Designing a minibinder for a SnoaL-like protein

The target is a SnoaL-like domain-containing protein from Actinomycetes.

Target sequence: MSTDAVAVNDPMHEVLRRWQTAFDGHQADAMADLFTPDALFQGFGPETISGRDAVRGYYEAVPDYRRAHLGDVHGYRIGEHVAGGFADVTFRDPTGWEAPVHLSLVLQHEGGGWRIRQYHVSRIVTDH

Starting binder: SSEFVEEFRRDLRRELEEALELPPEEARREFKRIVDEYRQIIRDYIEELEENGEGGSEEGKEAVARLQEVRQRLIVRFLARLAQR

Computed backbone of the complex, before any changes:
Amino acid sequence: MSTDAVAVNDPMHEVLRRWQTAFDGHQADAMADLFTPDALFQGFGPETISGRDAVRGYYEAVPDYRRAHLGDVHGYRIGEHVAGGFADVTFRDPTGWEAPVHLSLVLQHEGGGWRIRQYHVSRIVTDH
Amino acid sequence: SSEFVEEFRRDLRRELEEALELPPEEARREFKRIVDEYRQIIRDYIEELEENGEGGSEEGKEAVARLQEVRQRLIVRFLARLAQR
């Protein structure tokens, strides 16, 4: 497969498009379905949460007016069942609040498609 | 105002800590109620700022951001602690 140069059809882009659509639509059940049942999740806080139910709760609690803007995406595959990468994401509220992050994902193929096995964000710190 | 943010933090923390003492299924129902209540409190605050002509002010924007940050942090802590039970 000569897809090393074609990023639009890799697992990272596919999952992130679904993730962004569900996030912007505030579909907590759809967000949880993007994750494996045993996924590990670290958002902005120091705590790690795990499993679909906790992920659902996290996204239920996100402000319903918050939106995600995707920037650069860098993906990889390791065999047939593992993928992952980085994405630049900026969360924005209509109030003017922004949080640019580096999003790291590990993806697992589960027969019916790619799901998120591990999710981590780190805040991008700027001078201003 | 910073006094409102501190009261918000204190009240939300107390409610989540009380919910965490419930059996898991009841804790999750209480979580949903608390999440909805405190989302509405922030929405009401935003509407009040807009009615007073303060919706675009730097002070108003900072207060809303702080309320959302406080809310998010306490909720994530609750979810992590509930999963450990």
């Amino acid at each position: 497969m000569s897809t090393d140069a074609v990023a639009v059809n890799d697992p990272m882009h596919e999952v992130l498009r679904r993730w962004q659509t569900a996030f912007d639509g505030h579909q907590a059940d759809a967000m949880a379905d993007l994750f494996t049942p045993d996924a590990l999740f670290q958002g902005f806080g120091p705590e790690t949460i795990s499993g679909r139910d906790a992920v659902r709760g996290y996204y239920e609690a996100v402000p319903d007016y918050r939106r995600a803007h995707l920037g650069d995406v860098h993906g990889y595959r390791i065999g047939e069942h593992v993928a992952g990468g980085f994405a630049d994401v900026t969360f924005r509220d209509p109030t003017g609040w922004e949080a640019p992050v580096h999003l790291s994902l590990v993806l697992q193929h589960e027969g019916g498609g790619w799901r998120i096995r591990q999710y981590h964000v780190s805040r991008i710190v700027t001078d201003h | 105002s910073s006094e409102f943010v501190e009261e918000f933090r204190r009240d939300l923390r107390r409610e989540l800590e009380e919910a965490l003492e419930l059996p898991p299924e009841e804790a999750r129902r209480e979580f949903k109620r608390i999440v909805d209540e405190y989302r509405q409190i922030i929405r009401d605050y935003i509407e009040e700022l807009e009615e007073n002509g303060e919706g675009g002010s730097e002070e108003g924007k900072e207060a809303v951001a702080r309320l959302q940050e406080v809310r998010q942090r306490l909720i994530v802590r609750f979810l992590a602690r509930l999963a450990q039970r």

All structures and effects on binding here are a prediction model's presumably sensible estimates, and none has been measured.

What does Val35Phe + Ile46Ser do to the starting binder? Both sit on its second helix, Val35 against the target's Ala61 and Ile46 against the target's Tyr65. Predicted affinity decreases sharply, and the model finds no reliable placement for the variant. Phenylalanine may be too large for the space over Ala61, while serine gives up a nonpolar surface, but either could be responsible.

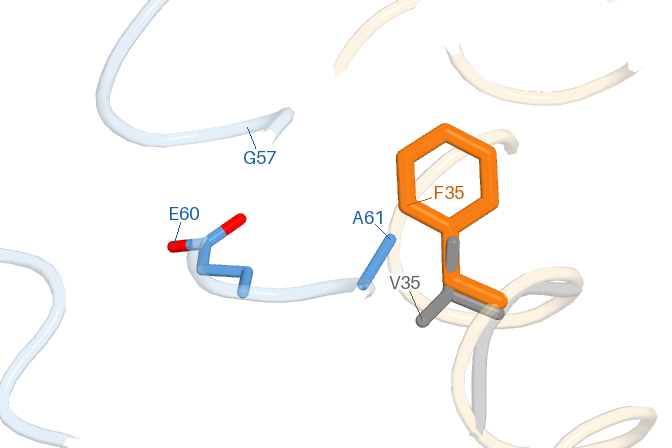
Val35Phe overlaid on the earlier pose near target Gly57, Glu60 and Ala61, with the old side chain gray, the new one orange and the target blue. The close-ups each come from a single predicted structure, whose polar contacts are dashed; the text follows the consensus of the predictions, so the two can differ.

How does Lys32His + Arg39Lys compare? On the same helix, Lys32 only grazes the target's Glu60, and Arg39 hydrogen bonds to that residue's backbone. The variant ranks higher and becomes the best design so far. His32 hydrogen bonds to Glu60. Lys39 keeps the backbone bond, adds another to target Val62, lies against Ala61 and forms a salt bridge with Asp64. Its compact charged tip seems to suit this cluster of oxygens where a target helix ends, though histidine may share the credit.

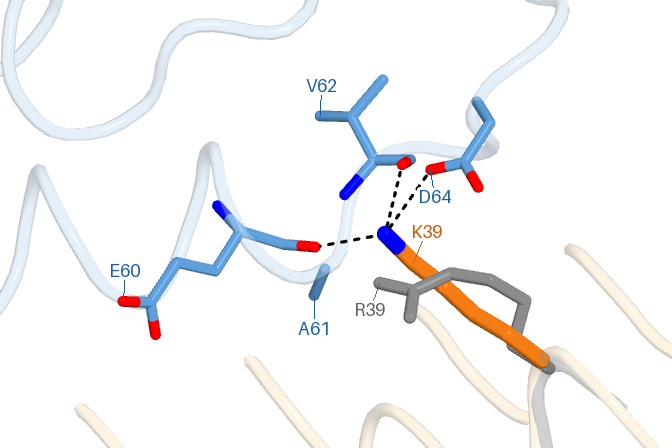
Arg39Lys beside target Glu60, Ala61, Val62 and Asp64.

What happens with His32Lys + Gln68Val? His32 supplies the bond to Glu60, while Gln68, on the binder's third helix, rests on target Pro63 and hydrogen bonds to Tyr65. This variant is expected to be a weaker binder. Lys32 again hardly reaches Glu60, Val68 contacts target Trp97 instead, and Lys39 loses both backbone bonds. New contacts, including a salt bridge from binder Glu69 to target Arg123, apparently do not make up for the lost hydrogen bonds.

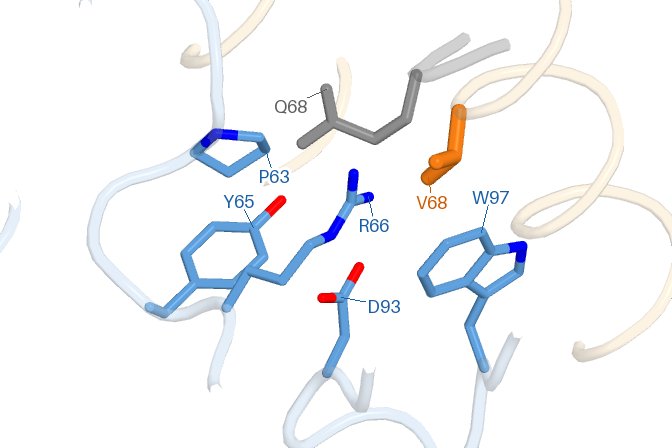
Gln68Val among target Pro63, Tyr65, Arg66, Asp93 and Trp97.

What comes of Val35Gln + Leu79Val? Val35 covers the target's Ala61, and Leu79, late in the third helix, nestles against target Ile49, Gly57 and Tyr58. The variant is far inferior by the score. Gln35 lies on Glu60 and Ala61, while Val79 touches Ala54 and Gly57 but misses Ile49 and Tyr58. A polar amide over a methyl group and a shorter side chain in a hydrophobic patch could both be costly.

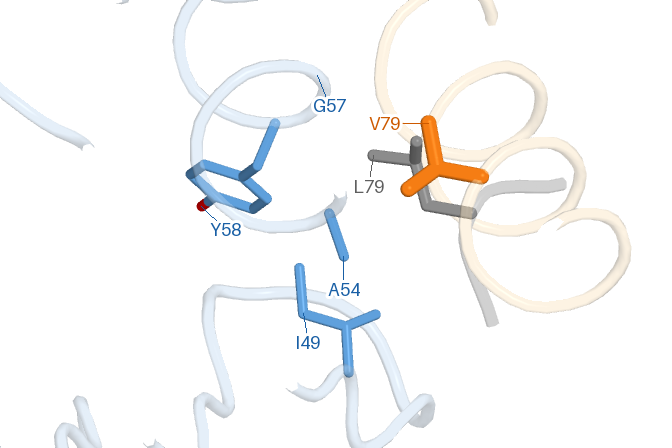
Leu79Val with target Ile49, Ala54, Gly57 and Tyr58.

What is the effect of Val64Trp + Gln72Trp on the third helix? Binder Val64 just brushes target Tyr65 and Thr95, and Gln72 at this stage leans on target Phe44. Predicted affinity drops steeply. Trp64 meets Tyr65, and Trp72 spreads across Phe44, Tyr58, Ala61, Val62 and Pro63. However, binder Phe31 and Val35 lose their contacts and Lys39 loses its bond to Glu60, suggesting that the large rings lever the second helix away.

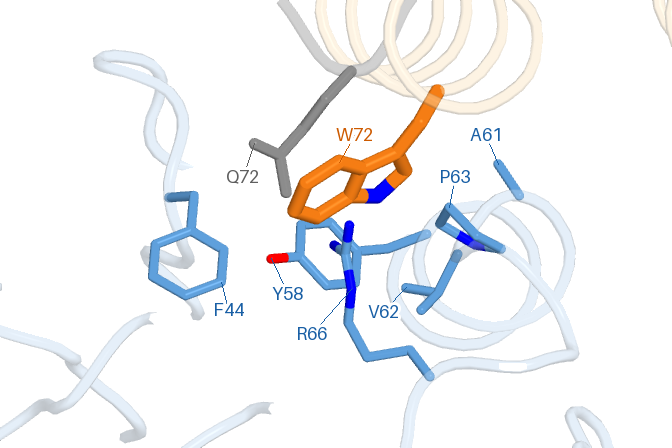
Gln72Trp amid target Phe44, Tyr58, Ala61, Val62, Pro63 and Arg66.

Where does Lys39Phe + Arg43Pro lead? Both original residues form salt bridges with the target's Asp64, and Lys39 also bonds to the nearby target backbone. The variant ranks much lower, with no trustworthy bound arrangement. Neither replacement side chain offers a charge or a hydrogen bond, and proline probably disrupts the second helix as well.

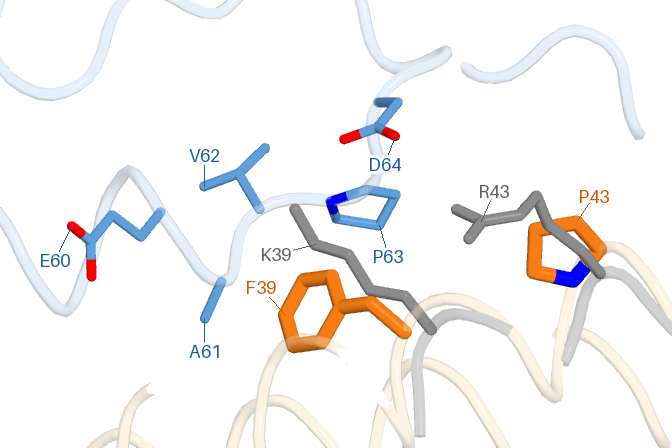
Lys39Phe + Arg43Pro overlaid on the earlier pose, beside target residues Glu60 through Asp64.

How does the binder respond to Ile46Phe + Leu79Tyr? Ile46 contacts the target's Tyr65, and Leu79 occupies the patch made by Ile49, Gly57 and Tyr58. A far weaker binder is expected, and the model cannot dock it with confidence. Tyrosine may overfill a site that fits leucine, although the ring at position 46 could also interfere.

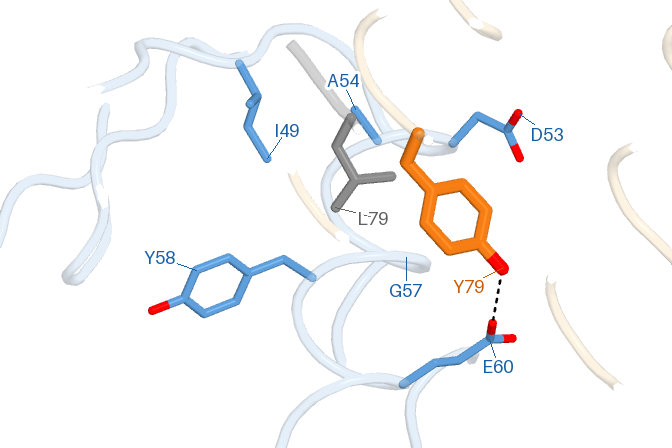
Leu79Tyr near target Ile49, Asp53, Ala54, Gly57, Tyr58 and Glu60.

What about Lys61Asn + Gln72Met? Binder Lys61, early in the third helix, scarcely meets target Thr95, while Gln72 rests on Phe44. Predicted affinity increases greatly, making this the best design so far. Asn61 sits against Thr95 and hydrogen bonds to its backbone, and Met72 settles on target Tyr58, Ala61 and Val62. Binder Val64 and Ala65 now reach Thr95 and Trp97 respectively, while Ile46 slips off Tyr65. Flexible methionine plausibly fills the nonpolar site without tryptophan's bulk as asparagine secures the edge, but their contributions cannot be separated.

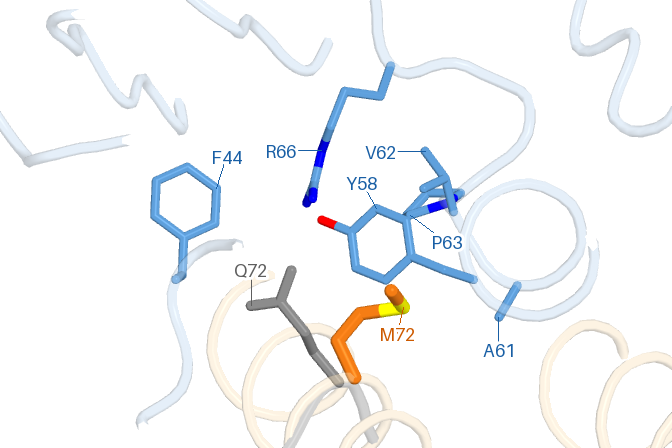
Gln72Met amid target Phe44, Tyr58, Ala61, Val62, Pro63 and Arg66.

What follows from Ala65Leu + Arg71Pro? Binder Ala65 touches Trp97 on a target strand, and Arg71 hydrogen bonds to the backbone of target Ala61. By the score, the result is greatly inferior. Leu65 still meets Trp97, but Pro71 makes no lasting contact, and Asn61 no longer lies snugly on Thr95. Proline in the middle of the third helix is the likelier culprit, since it removes the bond to the target and tends to kink helices.

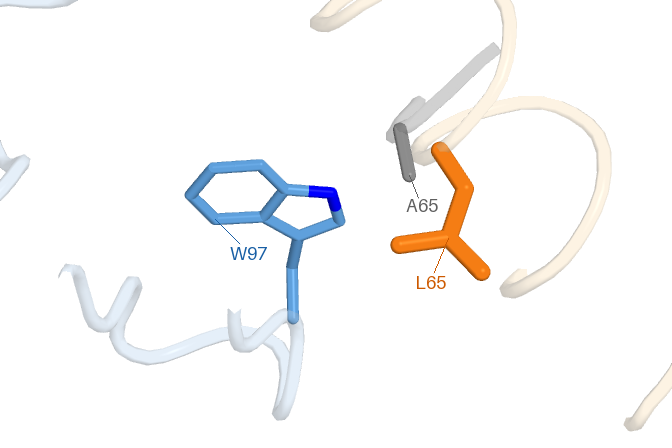
Ala65Leu next to target Trp97.

What does Ile46Leu + Arg77Glu change? Ile46 now only skims the target's Tyr65, and Arg77, on the third helix, forms a salt bridge with target Glu47. Predicted affinity is about the same, and the mutations are not kept. Leu46 has no stable contact, and Glu77 puts a negative charge near Glu47. The contacts do not explain this tolerance, though solvent may screen the charges.

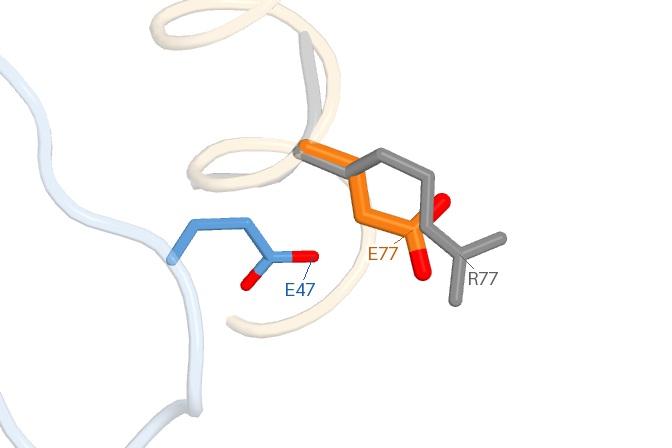
Arg77Glu next to target Glu47.

How does Asn61Phe + Leu79Val fare? Asn61 holds the backbone of target Thr95, and Leu79 spans Ile49, Gly57 and Tyr58. The variant ranks lower. Phe61 touches Thr95 without the hydrogen bond, and binder Val64 loses its contact there. Val79 reaches Ile49, Ala54 and Gly57 but once more misses Tyr58, suggesting that valine is too short, although the lost bond may matter too.

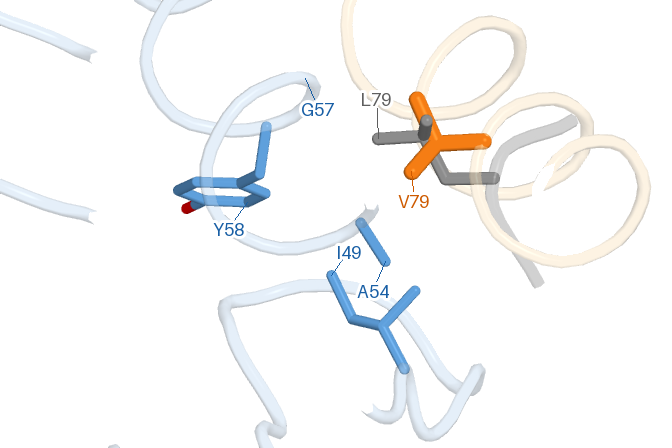
Leu79Val with target Ile49, Ala54, Gly57 and Tyr58.

What results from Arg71Tyr + Met72Trp? Arg71 bonds to the backbone of target Ala61, and Met72 covers Tyr58, Ala61 and Val62. The variant is expected to bind much more weakly. Tyr71 preserves the bond and Trp72 touches the same three residues, but the damage appears elsewhere: binder Lys39 loses its bond to Val62, Arg43 its salt bridge, and Asn61 its close fit on Thr95. As in the earlier Trp72 variant, extra bulk seems to disturb the surrounding interface.

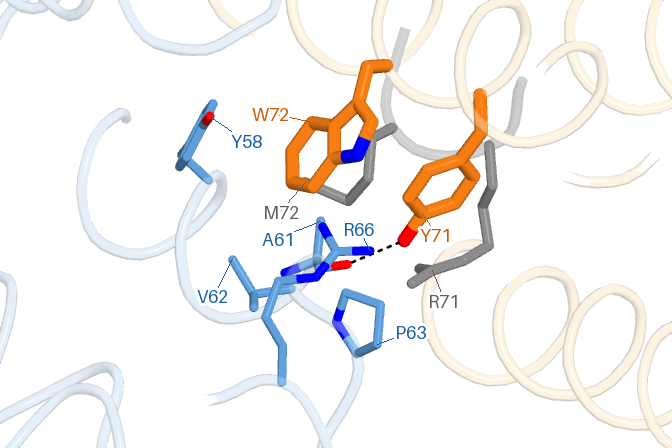
Arg71Tyr + Met72Trp with target Tyr58, Ala61, Val62, Pro63 and Arg66.

What does Phe31Gln + Ala65Phe bring? Phe31, on the second helix, lies over the target's Gly57, and binder Ala65 meets Trp97. Predicted affinity decreases. Gln31 hardly touches Gly57, while Phe65 stays on Trp97 and binder Val64 comes away from Thr95. Glycine leaves a flat spot that a ring probably covers better than an amide does, and the larger residue at 65 may crowd its neighbors.

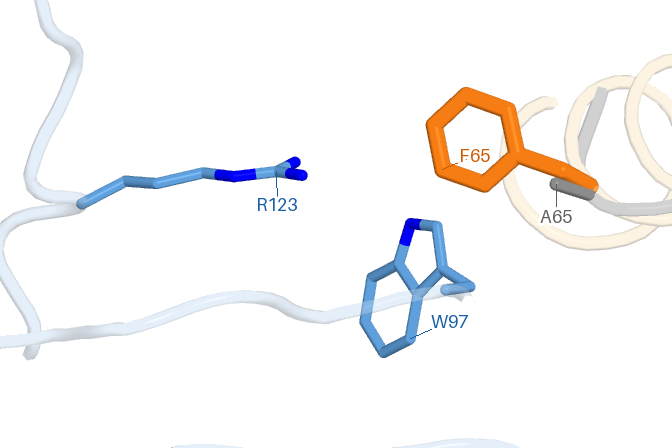
Ala65Phe with target Trp97 and Arg123.

How does Phe31Tyr + Ile42Val turn out? Phe31 covers target Gly57, whereas Ile42, further along the same helix, has no regular contact with the target. The variant ranks about level with the best design so far and is not carried forward. Tyr31 stays on Gly57 and adds a hydrogen bond to its backbone, and Val42 remains out of contact. The ring appears to matter more than the hydroxyl.

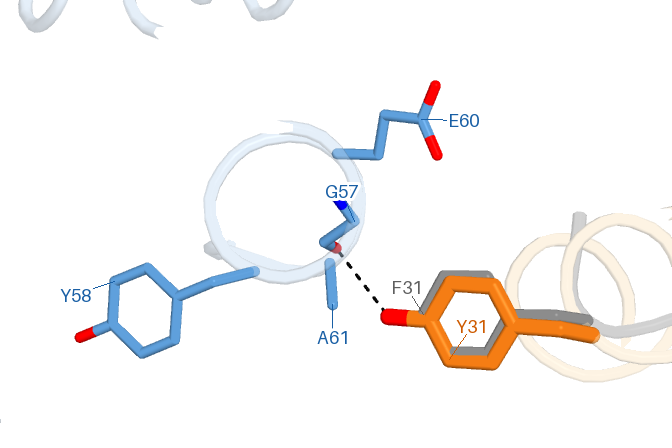
Phe31Tyr with target Gly57, Tyr58, Glu60 and Ala61.

What happens under Val35Phe + Ile75Tyr? Val35 and Ile75 converge on the target's Ala61 from the binder's second and third helices. The variant is markedly inferior by the score, and its position on the target is uncertain. Both variants containing Phe35 end this way, which suggests too little room for a ring, though neither tests that mutation alone.

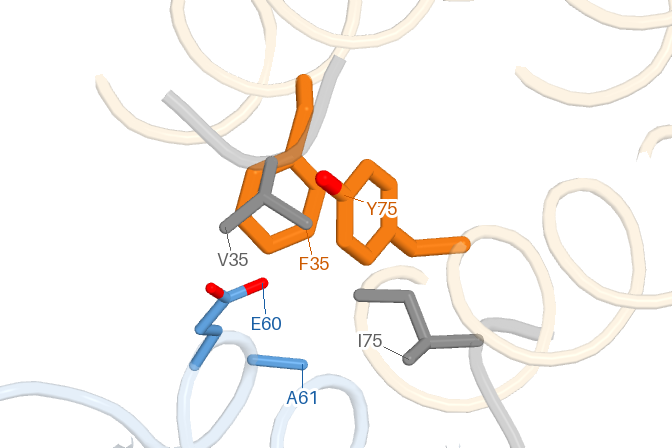
Val35Phe + Ile75Tyr beside target Glu60 and Ala61.

What is the outcome of Arg43Leu + Leu79Lys? Arg43 pairs with the target's Asp64, and Leu79 sits on the hydrophobic patch around Ile49 and Tyr58. Predicted affinity falls a long way, and no convincing complex emerges. Leucine cannot form the salt bridge and lysine brings a charge to a nonpolar surface, so each probably mismatches its site.

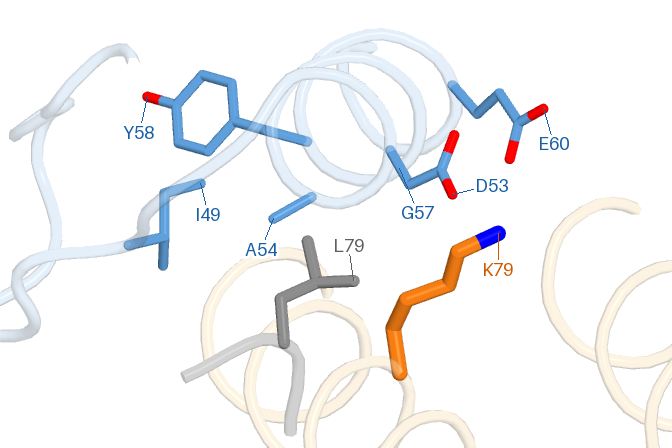
Leu79Lys near target Ile49, Asp53, Ala54, Gly57, Tyr58 and Glu60.

What does Phe31Leu + Leu79Asn do? Both original side chains lie against target Gly57, with Leu79 also reaching Ile49 and Tyr58. The variant ranks far lower. Leu31 loses steady contact, and Asn79 trades its nonpolar contacts for a hydrogen bond to the backbone of target Ala54. That bond seems a poor exchange for covering this face of the target helix.

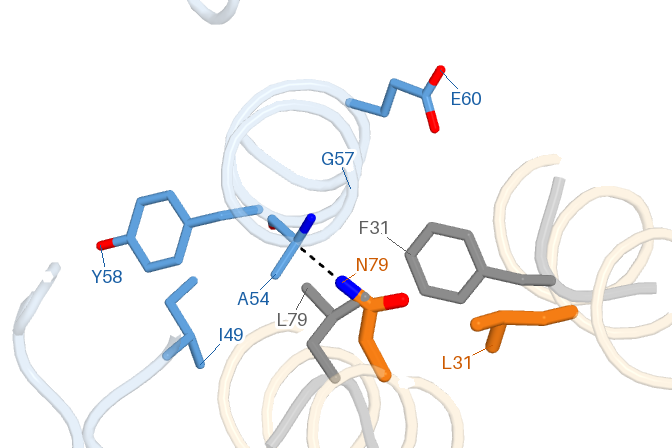
Phe31Leu + Leu79Asn with target Ile49, Ala54, Gly57, Tyr58 and Glu60.

The best design overall carries Lys32His + Arg39Lys + Lys61Asn + Gln72Met. It is expected to be a much stronger binder than the starting design, and its interface is modelled with confidence.

Final binder: SSEFVEEFRRDLRRELEEALELPPEEARREFHRIVDEYKQIIRDYIEELEENGEGGSEEGNEAVARLQEVRMRLIVRFLARLAQR

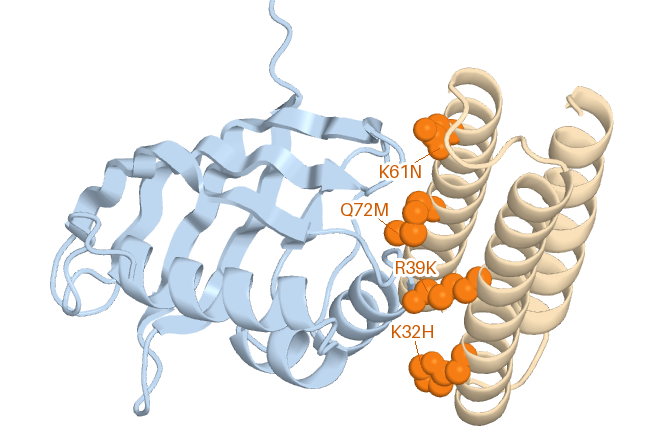
The final complex, with the target pale blue, the binder pale orange and the side chains that differ from the start as orange spheres.

So what does this target want from a binder? The predictions favor a closely fitted nonpolar center over the target helix bearing Gly57, Tyr58 and Ala61. On the binder, that means phenylalanine or tyrosine at 31, valine at 35, methionine at 72, isoleucine at 75 and leucine at 79. Around this center, they favor polar side chains that reach the target's backbone and acidic groups: His32 to Glu60, Lys39 to the Glu60 and Val62 backbone and to Asp64, Arg43 to Asp64, Asn61 to Thr95, Gln68 to Tyr65, and Arg71 to Ala61. Alanine suffices at binder position 65, while positions 42, 46 and 77 tolerate at least some change.

The predictions argue against large rings at binder positions 35, 72 and 75, prolines within the contacting helices, and shorter, aromatic or polar replacements for Leu79. Because the mutations come in pairs, these preferences are inferences, best supported where a pattern recurs, as at 35, 72 and 79.